Researcher: This site on a Sordariomycetes serine hydrolase domain-containing protein mixes greasy side chains with charged ones, so a binder must cover the former while accommodating the latter.

The target is: MPPTKAILCLHGGGTSGNIFRMQLAKIRLQLKDEFEFVFMDAPYPADAGPGILPIFAAAAPFFGWFGGSSADIDGRLETINTSVRAAIEGWAASRTTLATIVGILAFSEGALAASMLLWQQERGRLPWLPVVRFAVLISCFFPDQAAAYMAADEAATGHERTLIRVPTLHLHGRQDFALARMRKLVSERCDPDTARVVDFNGEQKAIETLLQVDGDNKLMILLGFALTASPM

The starting 85-residue minibinder is: MKNLDDFKELYNDFKGMSAEQLKAFLEKISPNPKEEIKEYKKVGLDLDKLTDEEFVVFFAAYLENASTKTHEEIKEAYEKYLKEQ

Modelled complex:
């Protein structure tokens, strides 16, 4: 039976939708009866990210969400919004199933993009963005520039700090140099009643750890969260 | 034919990659990659001698089965799928 649910997948900086599809091969296999996986390329050309070469040299070109600098959040966010909208609408127009997007699965720079999309939606923006039932945010660091942009926007509109209330699952590597910034995102921007954090032994650059034999515990946690957060 | 359909999906994900690239990927995802290569040699599968196409078939069989099957069982799956290509 074709799945009726889809997950929008947002790759890390310096990679691509095709690379992310390969990196998620075990997750896609385990969930193939439950979810369709929707991939897109981020809007900006980029150099290969950490750990991408030489494995994925033949899969160039590579892309990024924020144009190589998170300091340009405001202009980059508008471009991200437009690019994600186009990807969703293009998928909806050409899809061979009746699936609807019910979740987001995102890594690193892509997870920051996902977080900011959900934040904008909580503020009553982006009416074209599907209201998802869950988001899985892998190694999402939260740079000061993004935090400052969000705070300034809230101050300018007279609103209190906006929390992401959609159920979120956050995967953090204990040895990741950005761990404090990943925790900052959760503590400052995620509703504690709907956010869950799983720490694992490792660092963010090894997204392929989801394919490792000893990564099956992480895979089972992701599967359990995705299935319970989007029952039919 | 669910096992064949699963294999075809994985094969299509990785076709076009070289044996050298796939071996590097295996080394990143295996918890003990040098021992993996030795264990496959013990059951008669020398991963260093596979062509690009053969390695894609092996890699798909590996990803499909590695969490639940022995090295011999994965080799048998590889041989079955290789003949069906």

Modeller: All structures and outcomes here are predictions, not measurements, and real binding may differ. Initially, the binder's first helix lies along the target from Arg21 to Asp33, while its second meets the target's Ile55 loop and Leu211.

Researcher: What does Q21L, in the second helix, do?

Modeller: It is computed to be unfavorable. Binder Gln21 hydrogen-bonds to the backbone of target Ile55. Leucine rests against target Phe56 instead, which apparently does not make up for the lost bond.

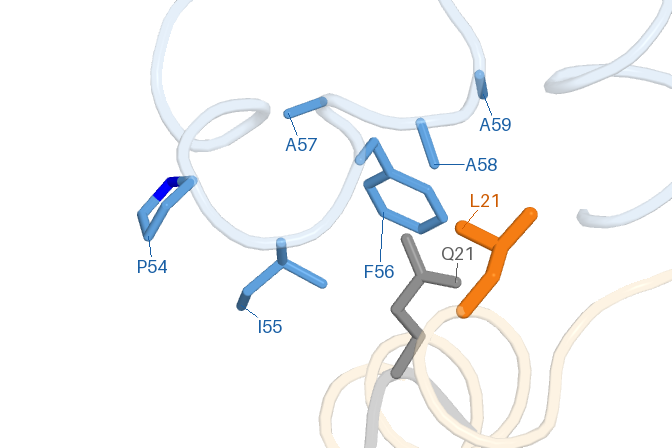
Q21L near target Ile55 and Phe56, with the old side chain gray, the new one orange and target residues blue. In every panel, a dashed line is a polar contact in that particular model; a bond that most other predictions lack is treated as absent in the text.

Researcher: And L10H with A66I, in the first and fourth helices?

Modeller: The pair is computed to be strongly unfavorable. Binder Leu10 sat against target Ala25, and binder Ala66 grazed target Val213. The variant cannot be placed reliably, and neither swap can be blamed alone.

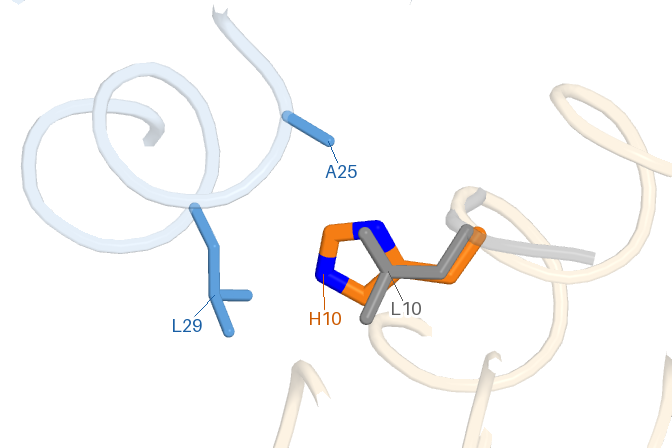
L10H near target Ala25 and Leu29.

Researcher: What about D5E in the first helix with K28W in the second?

Modeller: This too is computed to be strongly unfavorable. Binder Asp5 only brushed target Lys32, but binder Lys28 hydrogen-bonded to the target's Gly51 backbone and leaned on Ile55. Tryptophan may fit poorly there, though no dependable binding arrangement emerges to show it.

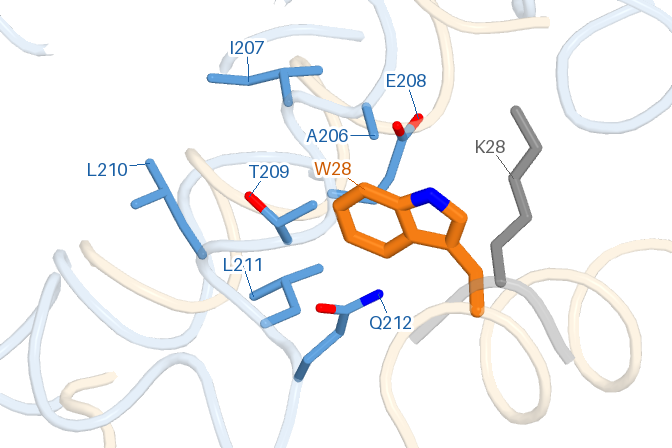
K28W laid onto the earlier pose, near target Glu208, Leu211 and Gln212.

Researcher: How does K2P, at the chain's beginning, fare?

Modeller: It is computed to be neutral and is not kept. Proline gives up a salt bridge to target Asp33, suggesting that this pairing contributes little.

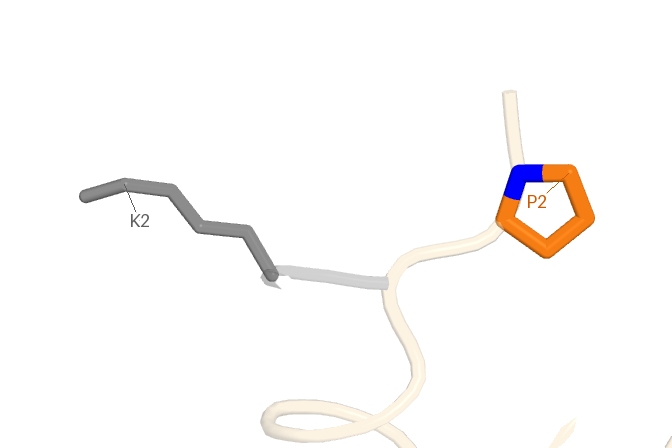
K2P, with the old binder laid onto the new pose and no target residue close enough to draw.

Researcher: And F14T, in the first helix?

Modeller: That swap is computed to be highly unfavorable. Binder Phe14 covered target Met22 and Ala25, and with threonine the binder's placement becomes uncertain. A small polar side chain probably cannot replace the ring on this nonpolar patch.

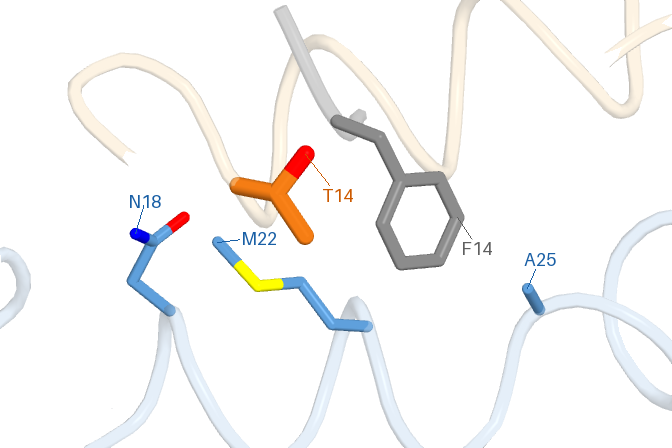
F14T laid onto the earlier pose, near target Asn18, Met22 and Ala25.

Researcher: What comes of A24L, in the second helix?

Modeller: It is computed to be favorable, giving the best design so far. Alanine scarcely reached target Ile55, whereas leucine settles against target Pro54, and binder Leu63 also meets target Leu211. The added nonpolar contact plausibly helps in this pose.

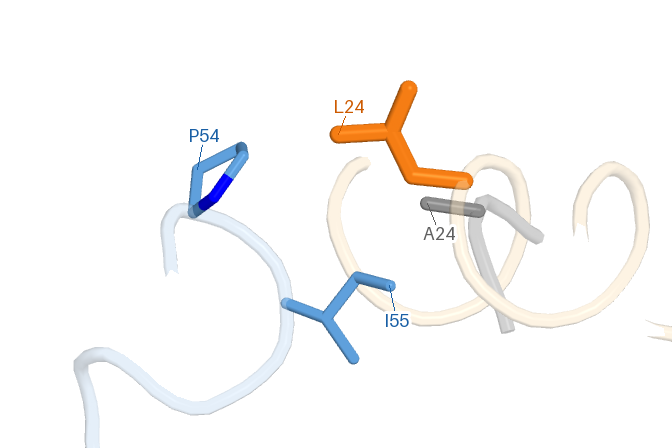
A24L beside target Pro54 and Ile55.

Researcher: Building on that, what does Q21N do?

Modeller: This is computed to be favorable and carries forward. Binder Gln21 by now only skims the target loop. The shorter asparagine hydrogen-bonds to the loop's Pro54 backbone and nestles against Ile55, so its amide seems better positioned.

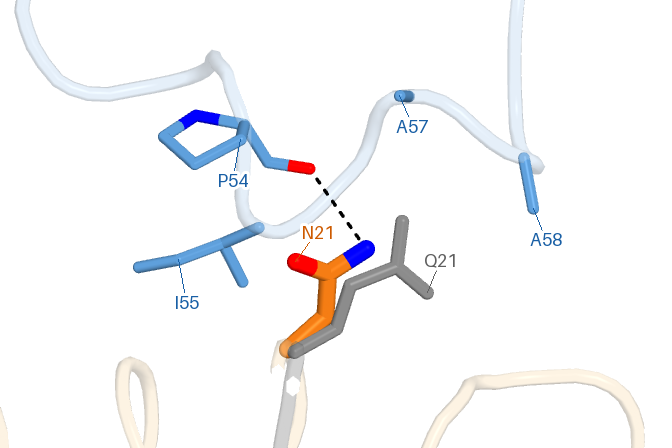
Q21N beside target Pro54, Ile55, Ala57 and Ala58.

Researcher: And L24F?

Modeller: Against the best design so far, it is computed to be unfavorable. Leucine touches both target Pro54 and Ile55, while phenylalanine keeps only Pro54. The flat ring may follow this loop less closely.

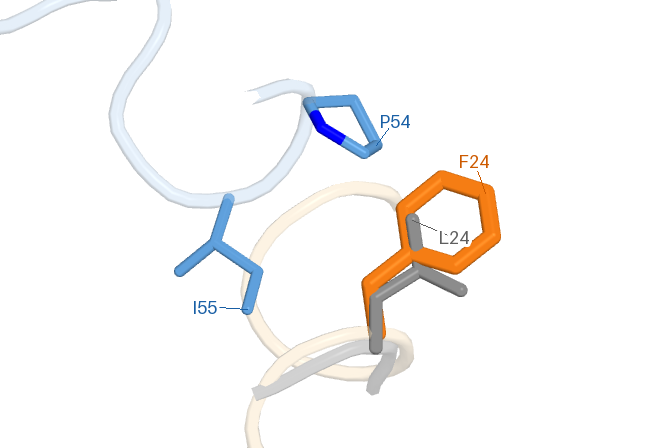
L24F beside target Pro54 and Ile55.

Researcher: What about M17T, in the loop after the first helix, with K28E?

Modeller: Together they are computed to be strongly unfavorable. Threonine loses methionine's contact with target Ile55 and Phe56. Glutamate still touches Ile55 but forfeits lysine's hydrogen bond to target Gly51 and salt bridge to target Glu208, which it might repel. Either swap could be responsible.

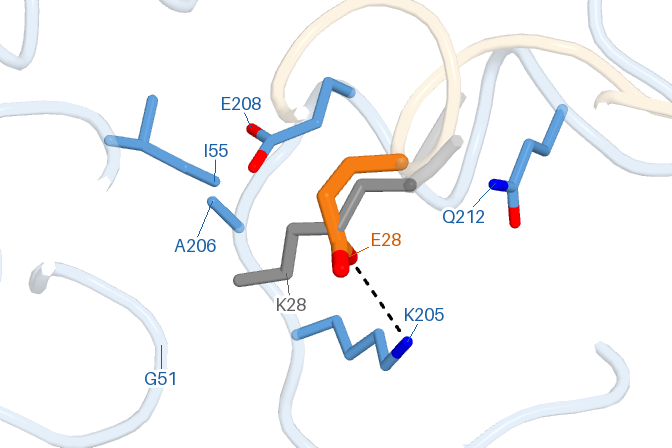
K28E near target Gly51, Ile55 and Glu208.

Researcher: What does K28A do alone?

Modeller: It is computed to be unfavorable. Alanine loses both polar links and hardly reaches target Ile55 or Glu208. This round isolates binder Lys28, whose length and charged tip both appear useful.

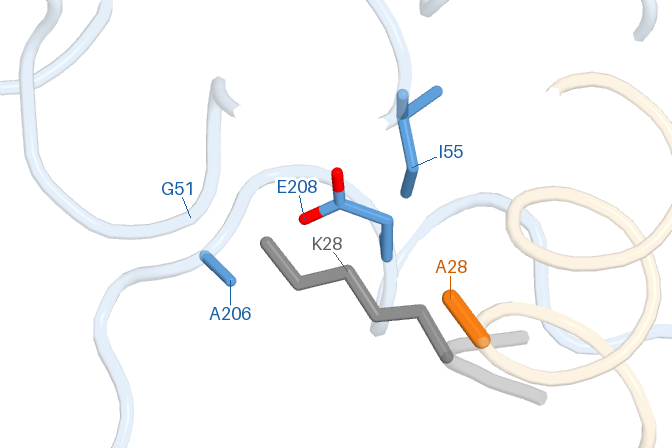
K28A near target Gly51, Ile55 and Glu208.

Researcher: And E9K, in the first helix, with K28H?

Modeller: The combination is computed to be very unfavorable. Binder Glu9 formed salt bridges with target Arg21 and Arg28, which a positive lysine cannot do. Histidine lies against target Ile55 and Glu208 without the former hydrogen bond or salt bridge. Both losses may matter.

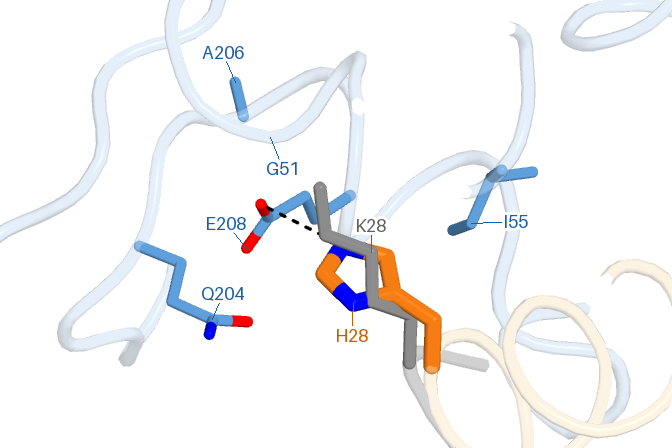
K28H near target Gly51, Ile55 and Glu208.

Researcher: How about P31R, in the loop after the second helix, with E36K in the third?

Modeller: This round is computed to be favorable, and both swaps stay. Proline touched target Val213, whereas arginine makes a backbone hydrogen bond to target Asp214 and a salt bridge to Asp216. Binder Lys36 pairs with Asp214, where glutamate had no lasting contact. Positive charge plausibly suits this acidic loop, but the pose also shifts and binder Ile29 bonds backbone to backbone with Val213, so the cause is not isolated.

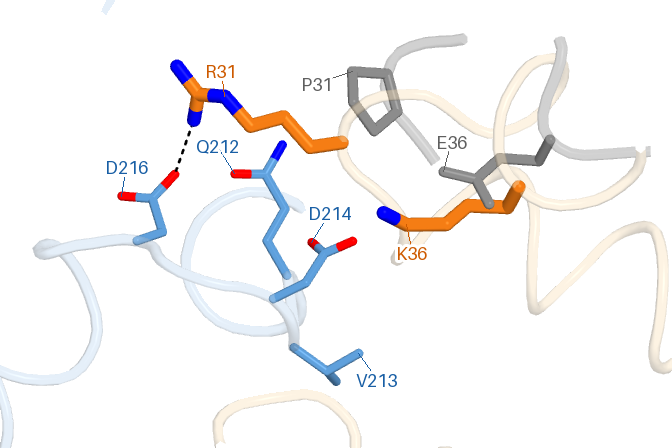
P31R and E36K near target Val213, Asp214 and Asp216.

Researcher: What happens with the reversal L24A?

Modeller: It is computed to be about neutral, so leucine stays. Alanine keeps target Ile55 and loses Pro54, while binder Lys28 regains the bond to target Gly51 that it lost in the shift. Leucine's earlier advantage seems to depend on its surroundings.

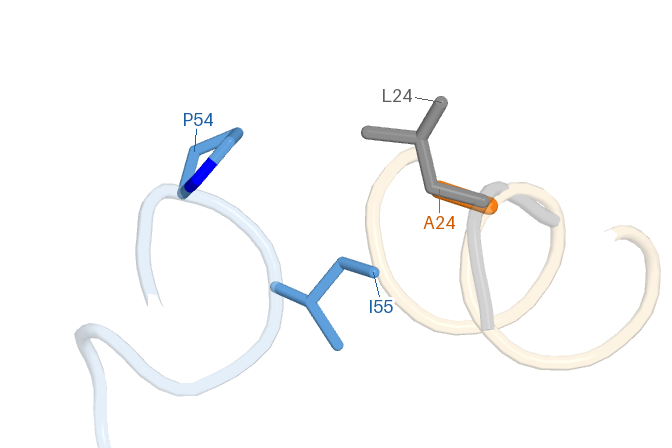
L24A beside target Pro54 and Ile55.

Researcher: And R31K with the fourth-helix swap E64I?

Modeller: They are computed to be favorable and are both kept. Binder Lys31 simply rests on target Asp214, and the salt bridges from positions 31 and 36 disappear. Isoleucine touches target Leu29 less than glutamate did. Those changes do not explain the gain, though elsewhere binder Lys28 recovers its bond to target Gly51, and binder Ser67 meets target Leu29 and Gln30.

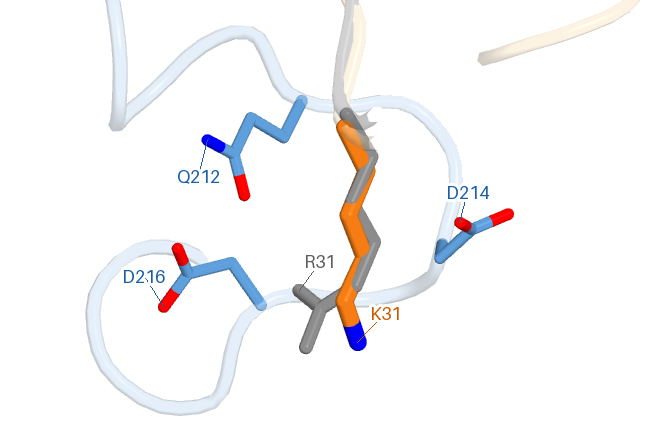
R31K near target Gln212, Asp214 and Asp216.

Researcher: What does Y81M do in the fifth helix?

Modeller: The swap is computed to be unfavorable. Tyrosine lay on target Val198 and Ile221. Methionine keeps Ile221 but trades Val198 for Asn217 and Met220, while binder Ala77 loses Met220. The broad ring may fill this surface better.

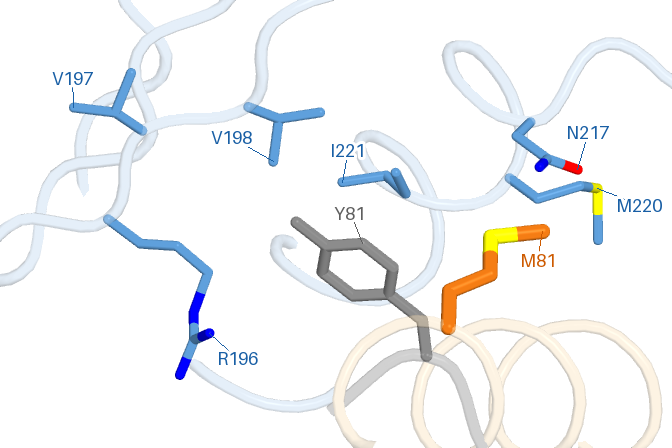
Y81M near target Val198, Asn217, Met220 and Ile221.

Researcher: And K28V with the fifth-helix swap Y78D?

Modeller: That pair is computed to be unfavorable. Valine cannot make lysine's bond to target Gly51. Binder Tyr78 spanned target Ile221, Gly224, Phe225 and Thr228, a largely nonpolar patch where aspartate merely grazes Gly224. Hydrogen bonds to target Gln30 also vanish, and the swaps' effects cannot be separated.

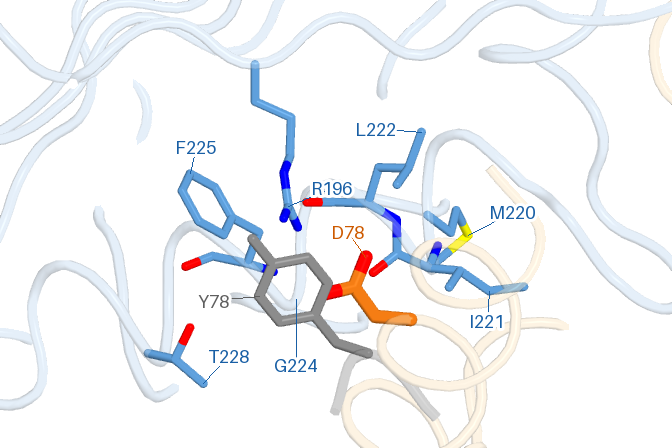
Y78D near target Ile221, Gly224, Phe225 and Thr228.

Researcher: What about E53D, in the fourth helix?

Modeller: It is computed to be neutral and is dropped. Neither acid makes lasting contact with the target.

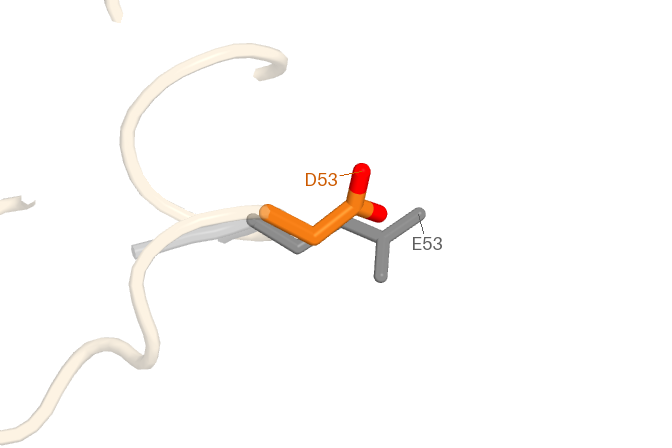
E53D, with no target residue close enough to draw.

Researcher: And F14Y with the fifth-helix swap I74V?

Modeller: Their net effect is computed to be neutral, so neither is kept. Tyrosine stays on target Met22 and hydrogen-bonds to its backbone, but leaves Ala25. Valine loses isoleucine's contacts with target Met220, Leu223 and Leu227. The pose shifts, and gains may offset losses.

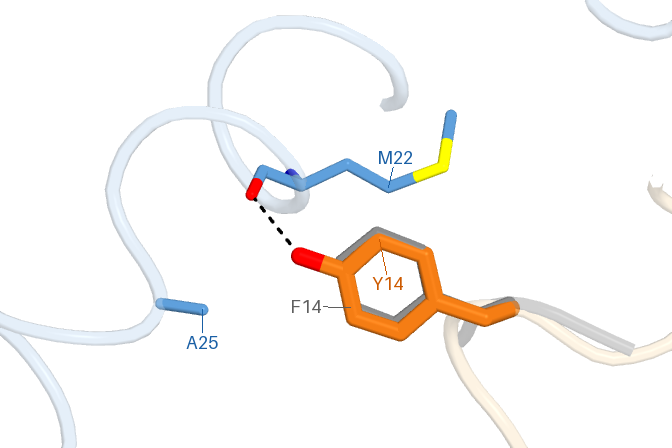
F14Y beside target Met22 and Ala25.

Researcher: Which design is best overall?

Modeller: The one carrying Q21N, A24L, P31K, E36K and E64I is computed to be far more favorable than the start, with a confidently predicted interface.

Its sequence is: MKNLDDFKELYNDFKGMSAENLKLFLEKISKNPKEKIKEYKKVGLDLDKLTDEEFVVFFAAYLINASTKTHEEIKEAYEKYLKEQ

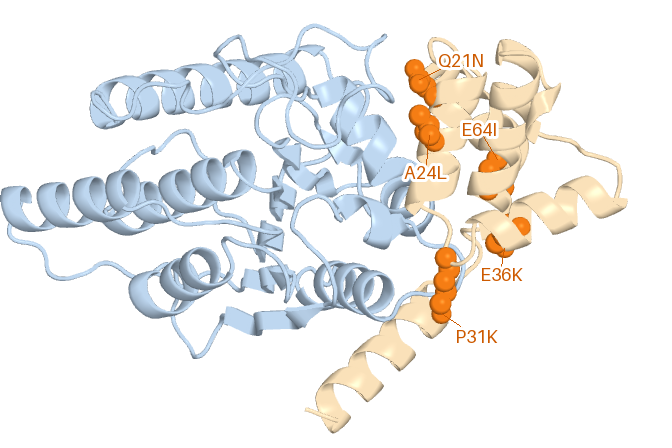
The final complex, with the target pale blue, the binder pale orange and side chains that differ from the start as orange spheres.

Researcher: What does this target want from a binder?

Modeller: The predictions favor an aromatic ring at binder position 14 against target Met22, asparagine at 21 for the target's Pro54 backbone, and lysine at 28 reaching target Gly51, Ile55 and Glu208. They also favor tyrosine over methionine at 81, and leucine at 24, although alanine does as well there after the pose shifts.

Paired swaps give less direct support for binder Glu9 facing the target's arginines, for Leu10, Met17 and Tyr78 on nonpolar patches, and for positive side chains at 31 and 36 near the acidic loop. The predictions argue against threonine at 14, leucine at 21 and phenylalanine at 24, and every variant that replaces binder Lys28 is computed to be unfavorable.